# A nanobody against a Bacteroidales general stress protein

The target is the general stress protein FMN-binding split barrel domain-containing protein from Bacteroidales, possibly a single domain of it.

Target sequence: MDIQEKAAQIVATAQIVTLASIDENGYPRPVAMVKLKDEDGAIYVSTGTSSAKTAHFRDNPKAGISIVKGSDSVVYTGEIEIVTDEAIKRSLWSDWMLPHFPGGVEDPEYCVLKFTPESATYWIDNVFVKNEQYMNLFCQSCGMPMRTPDQFGTNKDGSVNEDYCCYCYKEGAFLQDCTMEGMIEHCIQFLDEFNGACDSRYSKEEAIAQMKAYFPRLKRWAK

Starting nanobody, numbered sequentially like the target: QVQLVESGGGLVQAGGTLKLSCAASGSISSINDVAWYRQAPGKQRELVASIMSNGSTFYADSVKGRFTISKDNAENTLYLRMNSLKPEDTAVYYCKAQVYLGPLEAAYWGQGTQVTVSS

Predicted starting complex, target first:
């Protein structure tokens, strides 16, 4: 079994992860957390809405996760998002949580954190490995993930632009002069092809709603 | 819908040349990013080369200078010309077409074609 497969098994079988936040004094604060789920590289944990850790992530989403099994370890750095989607929160609820959240899934203290890795390092079988596949840069115009140099746009001098993808930005200029709503309409033209490539089917209304919630955070559209 | 079918694999001696093809049903130009991956037995699938709809290319260091990716939009076909083949290039080669919906991503994969390089 290679190192990548062992790392994946360590994550998949973990019940507890150590999650580090940056506290109000700038110190890393590691805390043991119950892992609710790991899916598509993301790790979900629960906490209290009023907890210190939730407050830390409201101020600074940068986080670290450590998972240890015997002498082996998986370490991630990445970002935390506080989950607001009620369907996701309901899907992660289990009755074992009742002592912590007596109001059940509707308890206002029931809070779910989603961790998205940006980098990974492994210490497995006495071998140190850095996993660069966890680069999570996103085009600040259309949202497209950018992981390889060919996906990035270019500045006026031809150098790589780290903010925008090659479909949005070339030689220092945007290739489309459009509004945020126009960009969303452009992206939605790929909905049928996207739905054909994955197990999930998004309605047009769901896809538009997700992009309307996401795109205002991008540099091109933020004000 | 997009379907991808690879061809052109086979047995070749070290130093030899192969040209892989990936035929797409549907338009490749509506699928912006296409790529070749490979997977040797017991190893993870790895990116070999990619080509964007605007013509930008990427090559893994292990194949740079030896392999050439290209596409023909009129024929809906992706190519990989492999020169100076080594036993280490032995793997199943897959084509991939990437689809984006804003930050969301999904992919179509071909079934793969075997390349075996004998020493």
């Amino acid at each position: 079994m290679d190192i990548q497969e062992k790392a994946a098994q360590i994550v998949a079988t973990a019940q507890i992860v150590t999650l580090a936040s940056i506290d109000e004094n700038g110190y890393p604060r590691p805390v043991a957390m119950v892992k609710l789920k790991d899916e598509d590289g993301a790790i979900y944990v629960s906490t209290g809405t009023s907890s210190a850790k939730t407050a830390h992530f409201r101020d600074n989403p940068k986080a670290g996760i450590s998972i240890v099994k015997g002498s082996d370890s998986v370490v991630y750095t990445g970002e935390i998002e506080i989950v607001t989607d009620e369907a996701i929160k309901r899907s992660l609820w289990s009755d074992w949580m009742l002592p912590h959240f007596p109001g059940g899934v509707e308890d206002p203290e029931y809070c779910v954190l989603k961790f998205t890795p940006e980098s990974a390092t492994y210490w497995i079988d006495n071998v140190f490995v850095k996993n660069e596949q966890y680069m999570n840069l996103f085009c600040q115009s259309c949202g497209m993930p950018m992981r390889t140099p060919d996906q990035f746009g270019t500045n006026k001098d031809g150098s790589v632009n780290e903010d925008y993808c090659c479909y949005c930005y070339k030689e220092g200029a945007f290739l489309q002069d459009c509004t945020m709503e126009g960009m969303i309409e452009h992206c939605i033209q790929f909905l049928d092809e996207f739905n054909g490539a994955c197990d999930s089917r998004y309605s047009k209304e769901e896809a538009i709603a997700q992009m309307k919630a996401y795109f205002p955070r991008l540099k091109r559209w933020a004000k | 819908q997009v379907q991808l079918v690879e061809s052109g694999g086979g047995l070749v001696q070290a130093g030899g040349t192969l040209k892989l093809s990936c035929a797409a049903s549907g338009s490749i130009s509506s699928i912006n990013d296409v790529a070749w991956y490979r997977q040797a037995p017991g190893k993870q699938r790895e990116l070999v080369a990619s080509i964007m709809s605007n013509g930008s290319t990427f090559y893994a260091d292990s194949v740079k200078g030896r392999f050439t990716i290209s596409k023909d939009n009129a024929e809906n076909t992706l190519y990989l010309r492999m020169n100076s083949l080594k036993p280490e290039d032995t793997a199943v080669y897959y084509c991939k077409a990437q689809v984006y919906l804003g930050p969301l991503e999904a992919a179509y994969w071909g079934q793969g074609t075997q390349v075996t390089v004998s020493s």

All structures and binding effects here are model predictions, and experiments might show something different.

## CDR3 and CDR1 along the target's E193 helix

Trial 1 makes two changes in the binder's CDR3, A106I and Y108V. A106 rests against the target's F194 and A197, while Y108 covers target G196 and A197 and hydrogen-bonds to the backbone of E193. The pair underperforms in silico, and the starting design remains the incumbent, the best design so far. The variant has no reliable bound structure. Isoleucine may crowd the helix, or valine may be too short to replace the ring lying across it.

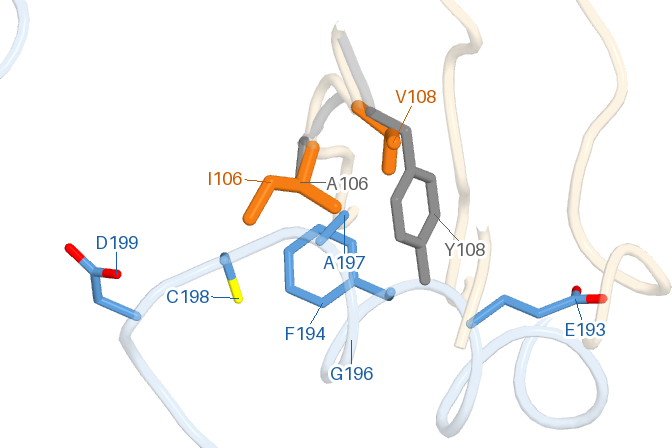
A106I and Y108V, overlaid on the earlier pose near target E193, F194, G196 and A197, with old side chains in gray, new ones in orange and target residues in blue. Throughout, dashed lines are the polar contacts of just the one model drawn; some don't hold up in repeat predictions, and the text doesn't count them.

Trial 2 is S30R, in CDR1, where the serine hydrogen-bonds to the target's E193. The predicted effect is strongly negative, and the serine stays. Arginine could in principle form a salt bridge with that glutamate, but no trustworthy pose emerges. It may be too long for a spot that serine already reaches: opposite charges help only when the geometry lets them meet.

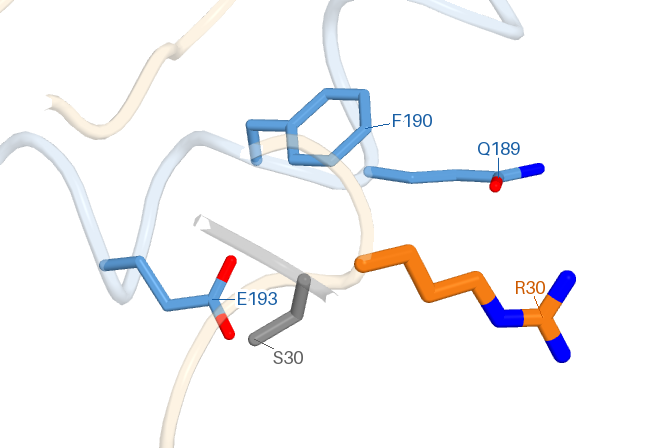
S30R, overlaid on the earlier pose beside target Q189, F190 and E193.

## CDR1 and CDR2 around the target's Y167 and D150

Trial 3 combines N32H in CDR1 with F58Y in CDR2. N32 leans on the target's Y167 and hydrogen-bonds to it through the backbone, and F58 lies against target P149 and D150. The calculation favors the pair, and both changes enter the incumbent. H32 preserves the Y167 interactions and also reaches target F190, while Y58 keeps the contacts of the phenylalanine. The histidine ring may bridge the two target aromatics, and a tyrosine hydroxyl may suit the polar surroundings of D150, but the credit cannot be divided.

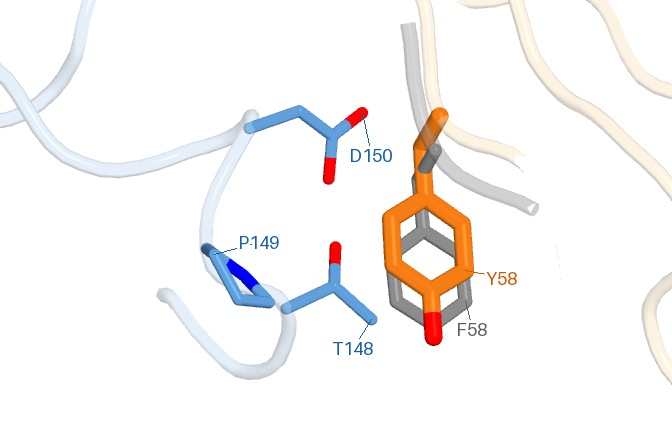
F58Y beside target T148, P149 and D150.

Trial 4 tests S56N, at a CDR2 serine with no consistent contact to the target. This change is predicted to be beneficial and is carried forward. N56 forms a hydrogen bond to the backbone of target D150. Asparagine reaches farther than serine, which probably lets it engage a backbone group that was out of range.

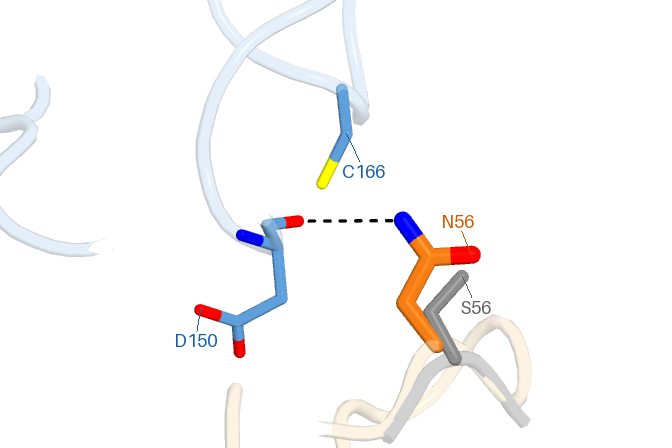
S56N near target D150 and C166, with the old binder overlaid on the new pose.

## The CDR3 loop and its CDR1 neighbors

Trial 5 pairs K96R with L104K, both in CDR3. K96 makes no lasting contact with the target, whereas L104 sits against the target's F194 and Y202. The variant underperforms badly in silico and is dropped. R96 still has no steady partner, and K104 keeps both aromatic contacts while adding a hydrogen bond to target Q210. Elsewhere, binder H32 loses its backbone bond to target Y167 and its contact with F190, and binder M52 parts from target Q151. A charge may be costly on this aromatic patch, or the arginine may disturb the loop's base. Either way, a new hydrogen bond can come with a poorer interface overall.

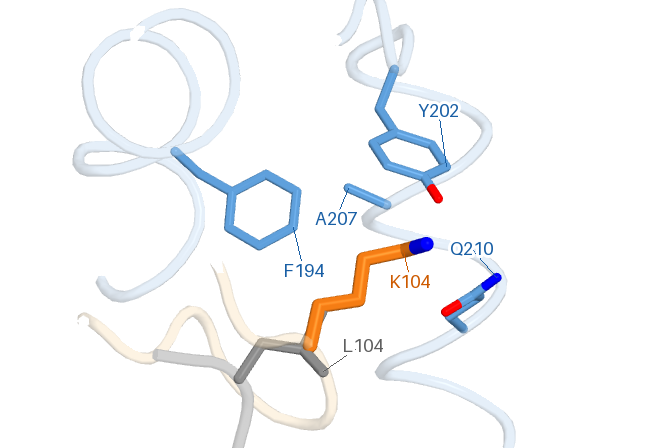
L104K among target F194, Y202, A207 and Q210.

Trial 6 introduces H32Y and G102A. H32 holds the target's Y167 and F190, while G102, in CDR3, only grazes the target's C142–P145 loop, C187 and M211. The calculation strongly disfavors the combination, so the incumbent stands.

The binder shifts on the target. Y32 still touches Y167 but gives up the backbone bond and F190, meeting target M144 and P145 instead and hydrogen-bonding to the P145 backbone. A102 contacts target Y214 and F215. Binder V2 and Y100 gain bonds to the backbones of target A197 and G143, respectively, but Y100 loses its bond to Q151, and binder V99 and P103 lose target E193 and F138. Either the larger ring or the added methyl group could be displacing the binder.

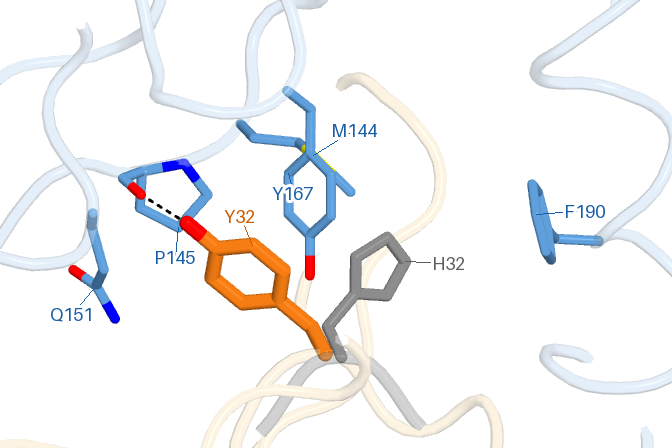
H32Y with target M144, P145, Q151, Y167 and F190.

Trial 7 brings together I31F in CDR1 and S53G in CDR2. I31 touches the target's E193, and S53 hydrogen-bonds to target Y167 through both backbone and side chain. This variant outperforms the incumbent in silico and takes its place. F31 only brushes E193, and G53 retains just the backbone bond, yet binder S30 now rests against E193 and binder V99 gains target F190. The changed residues' own contacts do not explain the gain. One or both changes may let the neighboring loops settle more closely.

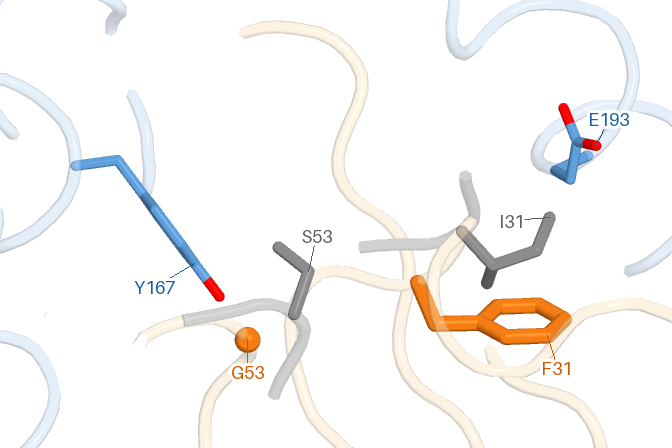
S53G and I31F with target Y167 and E193.

## CDR3 between the target's hydrophobic helices and M144 loop

Trial 8 consists of L101W and G102I. L101 nestles among the target's I188, L191 and F194, and G102 skims the target's C142–P145 loop. The pair is predicted to be highly deleterious, and neither change is kept. No dependable complex is modelled. Tryptophan may overfill the leucine's pocket, and isoleucine may lack the room or the backbone freedom that glycine has at this turn.

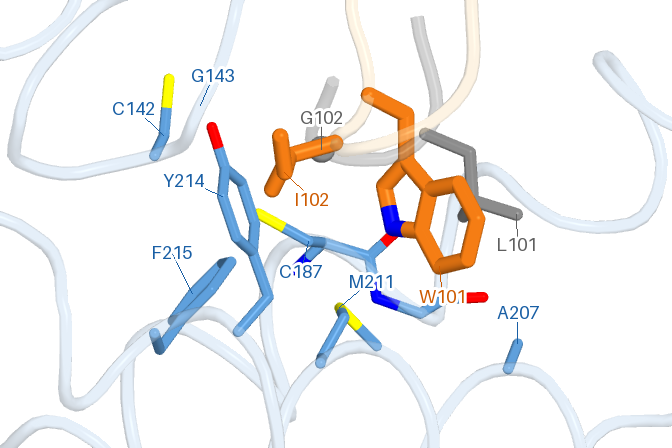
L101W and G102I amid target C142, G143, C187, I188, M211 and Y214.

Trial 9 enlarges two CDR3 side chains with V99L and A106I. V99 contacts the target's F190, E193 and F194, and A106 contacts target F194 and A197. The predicted effect is large and negative, leaving the incumbent unchanged.

The pose moves, with L99 losing F190 and I106 extending to target C198. Binder D33, L101 and E105 pick up target Y167, M211 and P145, respectively. However, binder N56 loses its bond to target D150, and binder Y108 loses both its E193 bond and its contact with G196. Extra bulk against this helix probably pushes the binder out of register. A106I has now appeared in two disfavored pairs, which makes it suspect, though it has not been tested alone.

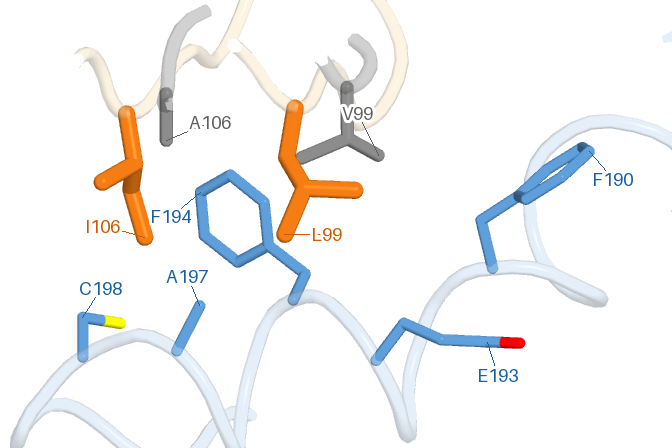
V99L and A106I along target F190, E193, F194, A197 and C198.

Trial 10 makes the single change L101S, at the leucine held by the target's I188, L191 and F194. It is heavily disfavored by the calculation, and L101 is retained. The serine hydrogen-bonds to the backbone of target C187 and touches F190, but the leucine's contacts are gone, and binder P103 loses target F138. A small polar group apparently cannot make up for an emptied hydrophobic pocket. Together with the tryptophan variant, this suggests that both size and nonpolar character matter here.

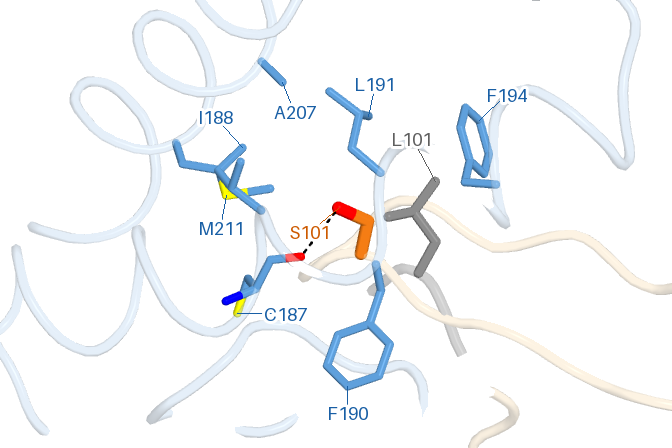
L101S surrounded by target C187, I188, F190, L191 and F194.

## CDR2 and CDR3 from the target's Q151 to its E193 helix

Trial 11 couples M52Q with V99Y. M52, in CDR2, lies against the target's D150, Q151 and Y167, and V99 against target F190, E193 and F194. In silico the variant underperforms by a wide margin, and it is set aside. Its placement on the target is too uncertain to read. Tyrosine may not fit where valine does, in line with the leucine variant, and glutamine may be a poor substitute for methionine's nonpolar surface.

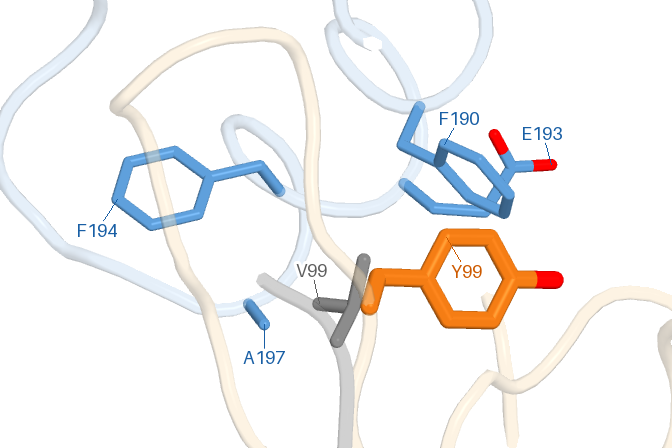
V99Y, overlaid on the earlier pose beside target F190, E193, F194 and A197.

Trial 12 applies Y100R and G102Y. Y100 lies over the target's M144 and P145 and hydrogen-bonds to target Q151, while G102 makes only glancing contact with the same target loop. The calculation sharply disfavors these changes, so both are discarded. No credible pose is found. Arginine may not reproduce the fit of the tyrosine ring, and a large side chain at binder position 102 may have nowhere to go.

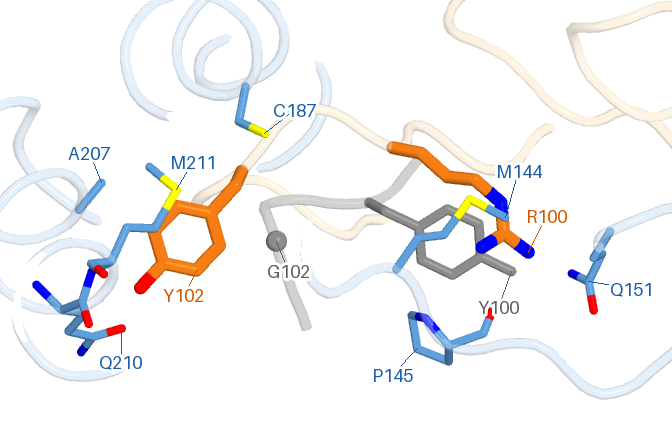
G102Y and Y100R, overlaid on the earlier pose near target M144, P145, Q151, C187 and M211.

Trial 13 changes that tyrosine alone, with Y100L, again at the contact with target M144, P145 and Q151. The predicted effect is strongly negative, and Y100 stays. Leucine still touches M144 and P145 but cannot hydrogen-bond to Q151. Farther away, binder N56 loses its bond to target D150, and binder V99 and Y108 lose target F190 and G196. Hydrophobic contact alone seems insufficient: the ring and its hydroxyl probably help to position the whole binder.

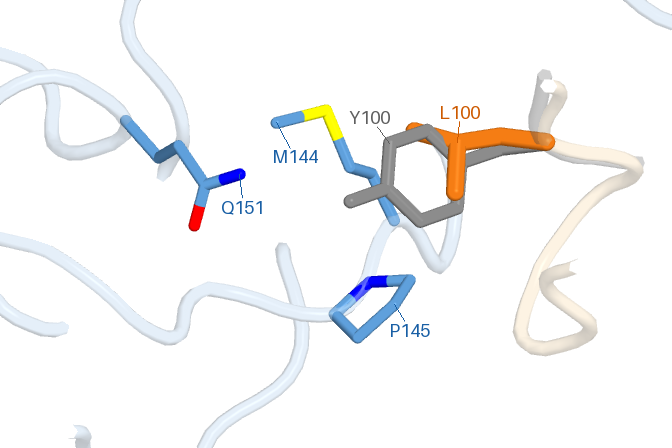
Y100L with target M144, P145 and Q151.

Trial 14 removes a hydroxyl with Y108F. In the incumbent, Y108 covers the target's G196 and A197 and hydrogen-bonds to the backbones of target E193 and A197. The change is predicted to be roughly neutral, and the incumbent keeps its tyrosine. F108 loses the hydrogen bonds but preserves the packing, so the ring appears to matter more than the hydroxyl. That would also fit the earlier variant containing Y108V.

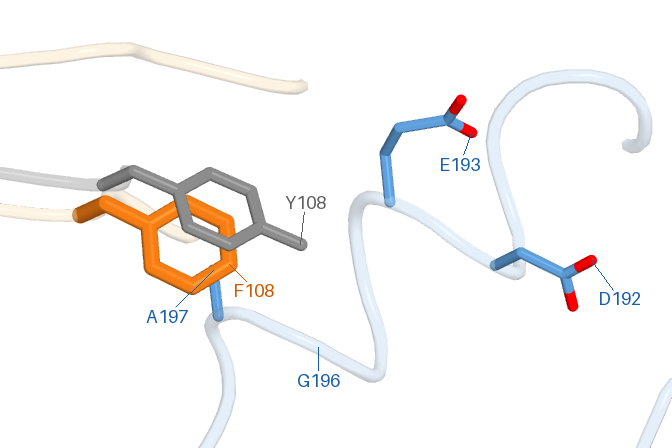
Y108F beside target D192, E193, G196 and A197.

Trial 15 joins M52Y to Y100V. M52 fits against the target's D150, Q151 and Y167, and Y100 spans target M144, P145 and Q151. The variant falls far short of the incumbent in silico and is not adopted. It yields no convincing pose. Valine lacks the ring and hydroxyl that leucine also lacked, which might be explanation enough, although a rigid tyrosine could also crowd the methionine's site.

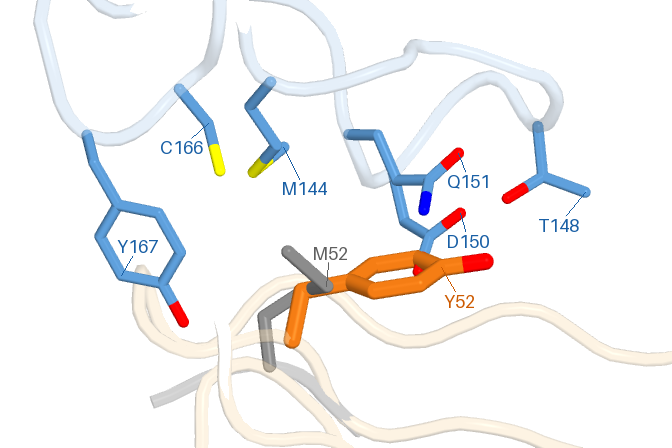
M52Y, overlaid on the earlier pose among target M144, T148, D150, Q151, C166 and Y167.

## The whole interface

The best design is the incumbent from trial 7, carrying I31F, N32H, S53G, S56N and F58Y. The calculation favors it strongly over the starting nanobody and models its interface with confidence.

Final sequence: QVQLVESGGGLVQAGGTLKLSCAASGSISSFHDVAWYRQAPGKQRELVASIMGNGNTYYADSVKGRFTISKDNAENTLYLRMNSLKPEDTAVYYCKAQVYLGPLEAAYWGQGTQVTVSS

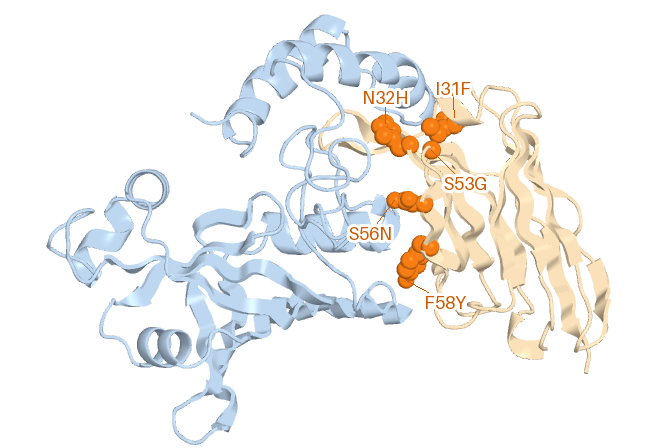
The final complex, with the target in pale blue, the binder in pale orange and the side chains that differ from the start as orange spheres.

In CDR3, the predictions favor keeping the starting residues. The clearest requirements are a medium-sized hydrophobic side chain at binder position 101, filling the pocket of target I188, L191 and F194, and a tyrosine at binder position 100, covering target M144 and P145 while bonding to Q151. An aromatic ring at binder position 108 suits target G196 and A197, with the hydroxyl optional. Paired changes suggest, less firmly, keeping the binder's V99, G102 and A106 small and L104 nonpolar. Binder P103, against target F138 and Y214, and E105, in a salt bridge with target R147, are part of the modelled interface but were never varied.

The predicted gains come from CDR1 and CDR2. Around target D150, the favored design has an asparagine at binder position 56 that reaches the backbone, supported by binder S50, M52 and Y58. Around target Y167, it has backbone hydrogen bonds from binder H32 and G53, with the histidine also meeting target F190. Beside target E193, serine is favored over arginine at binder position 30.

The predictions argue against adding bulk where CDR3 already fits closely, against trading hydrophobic packing for a hydrogen bond, and against new contacts that come at the cost of the established pose.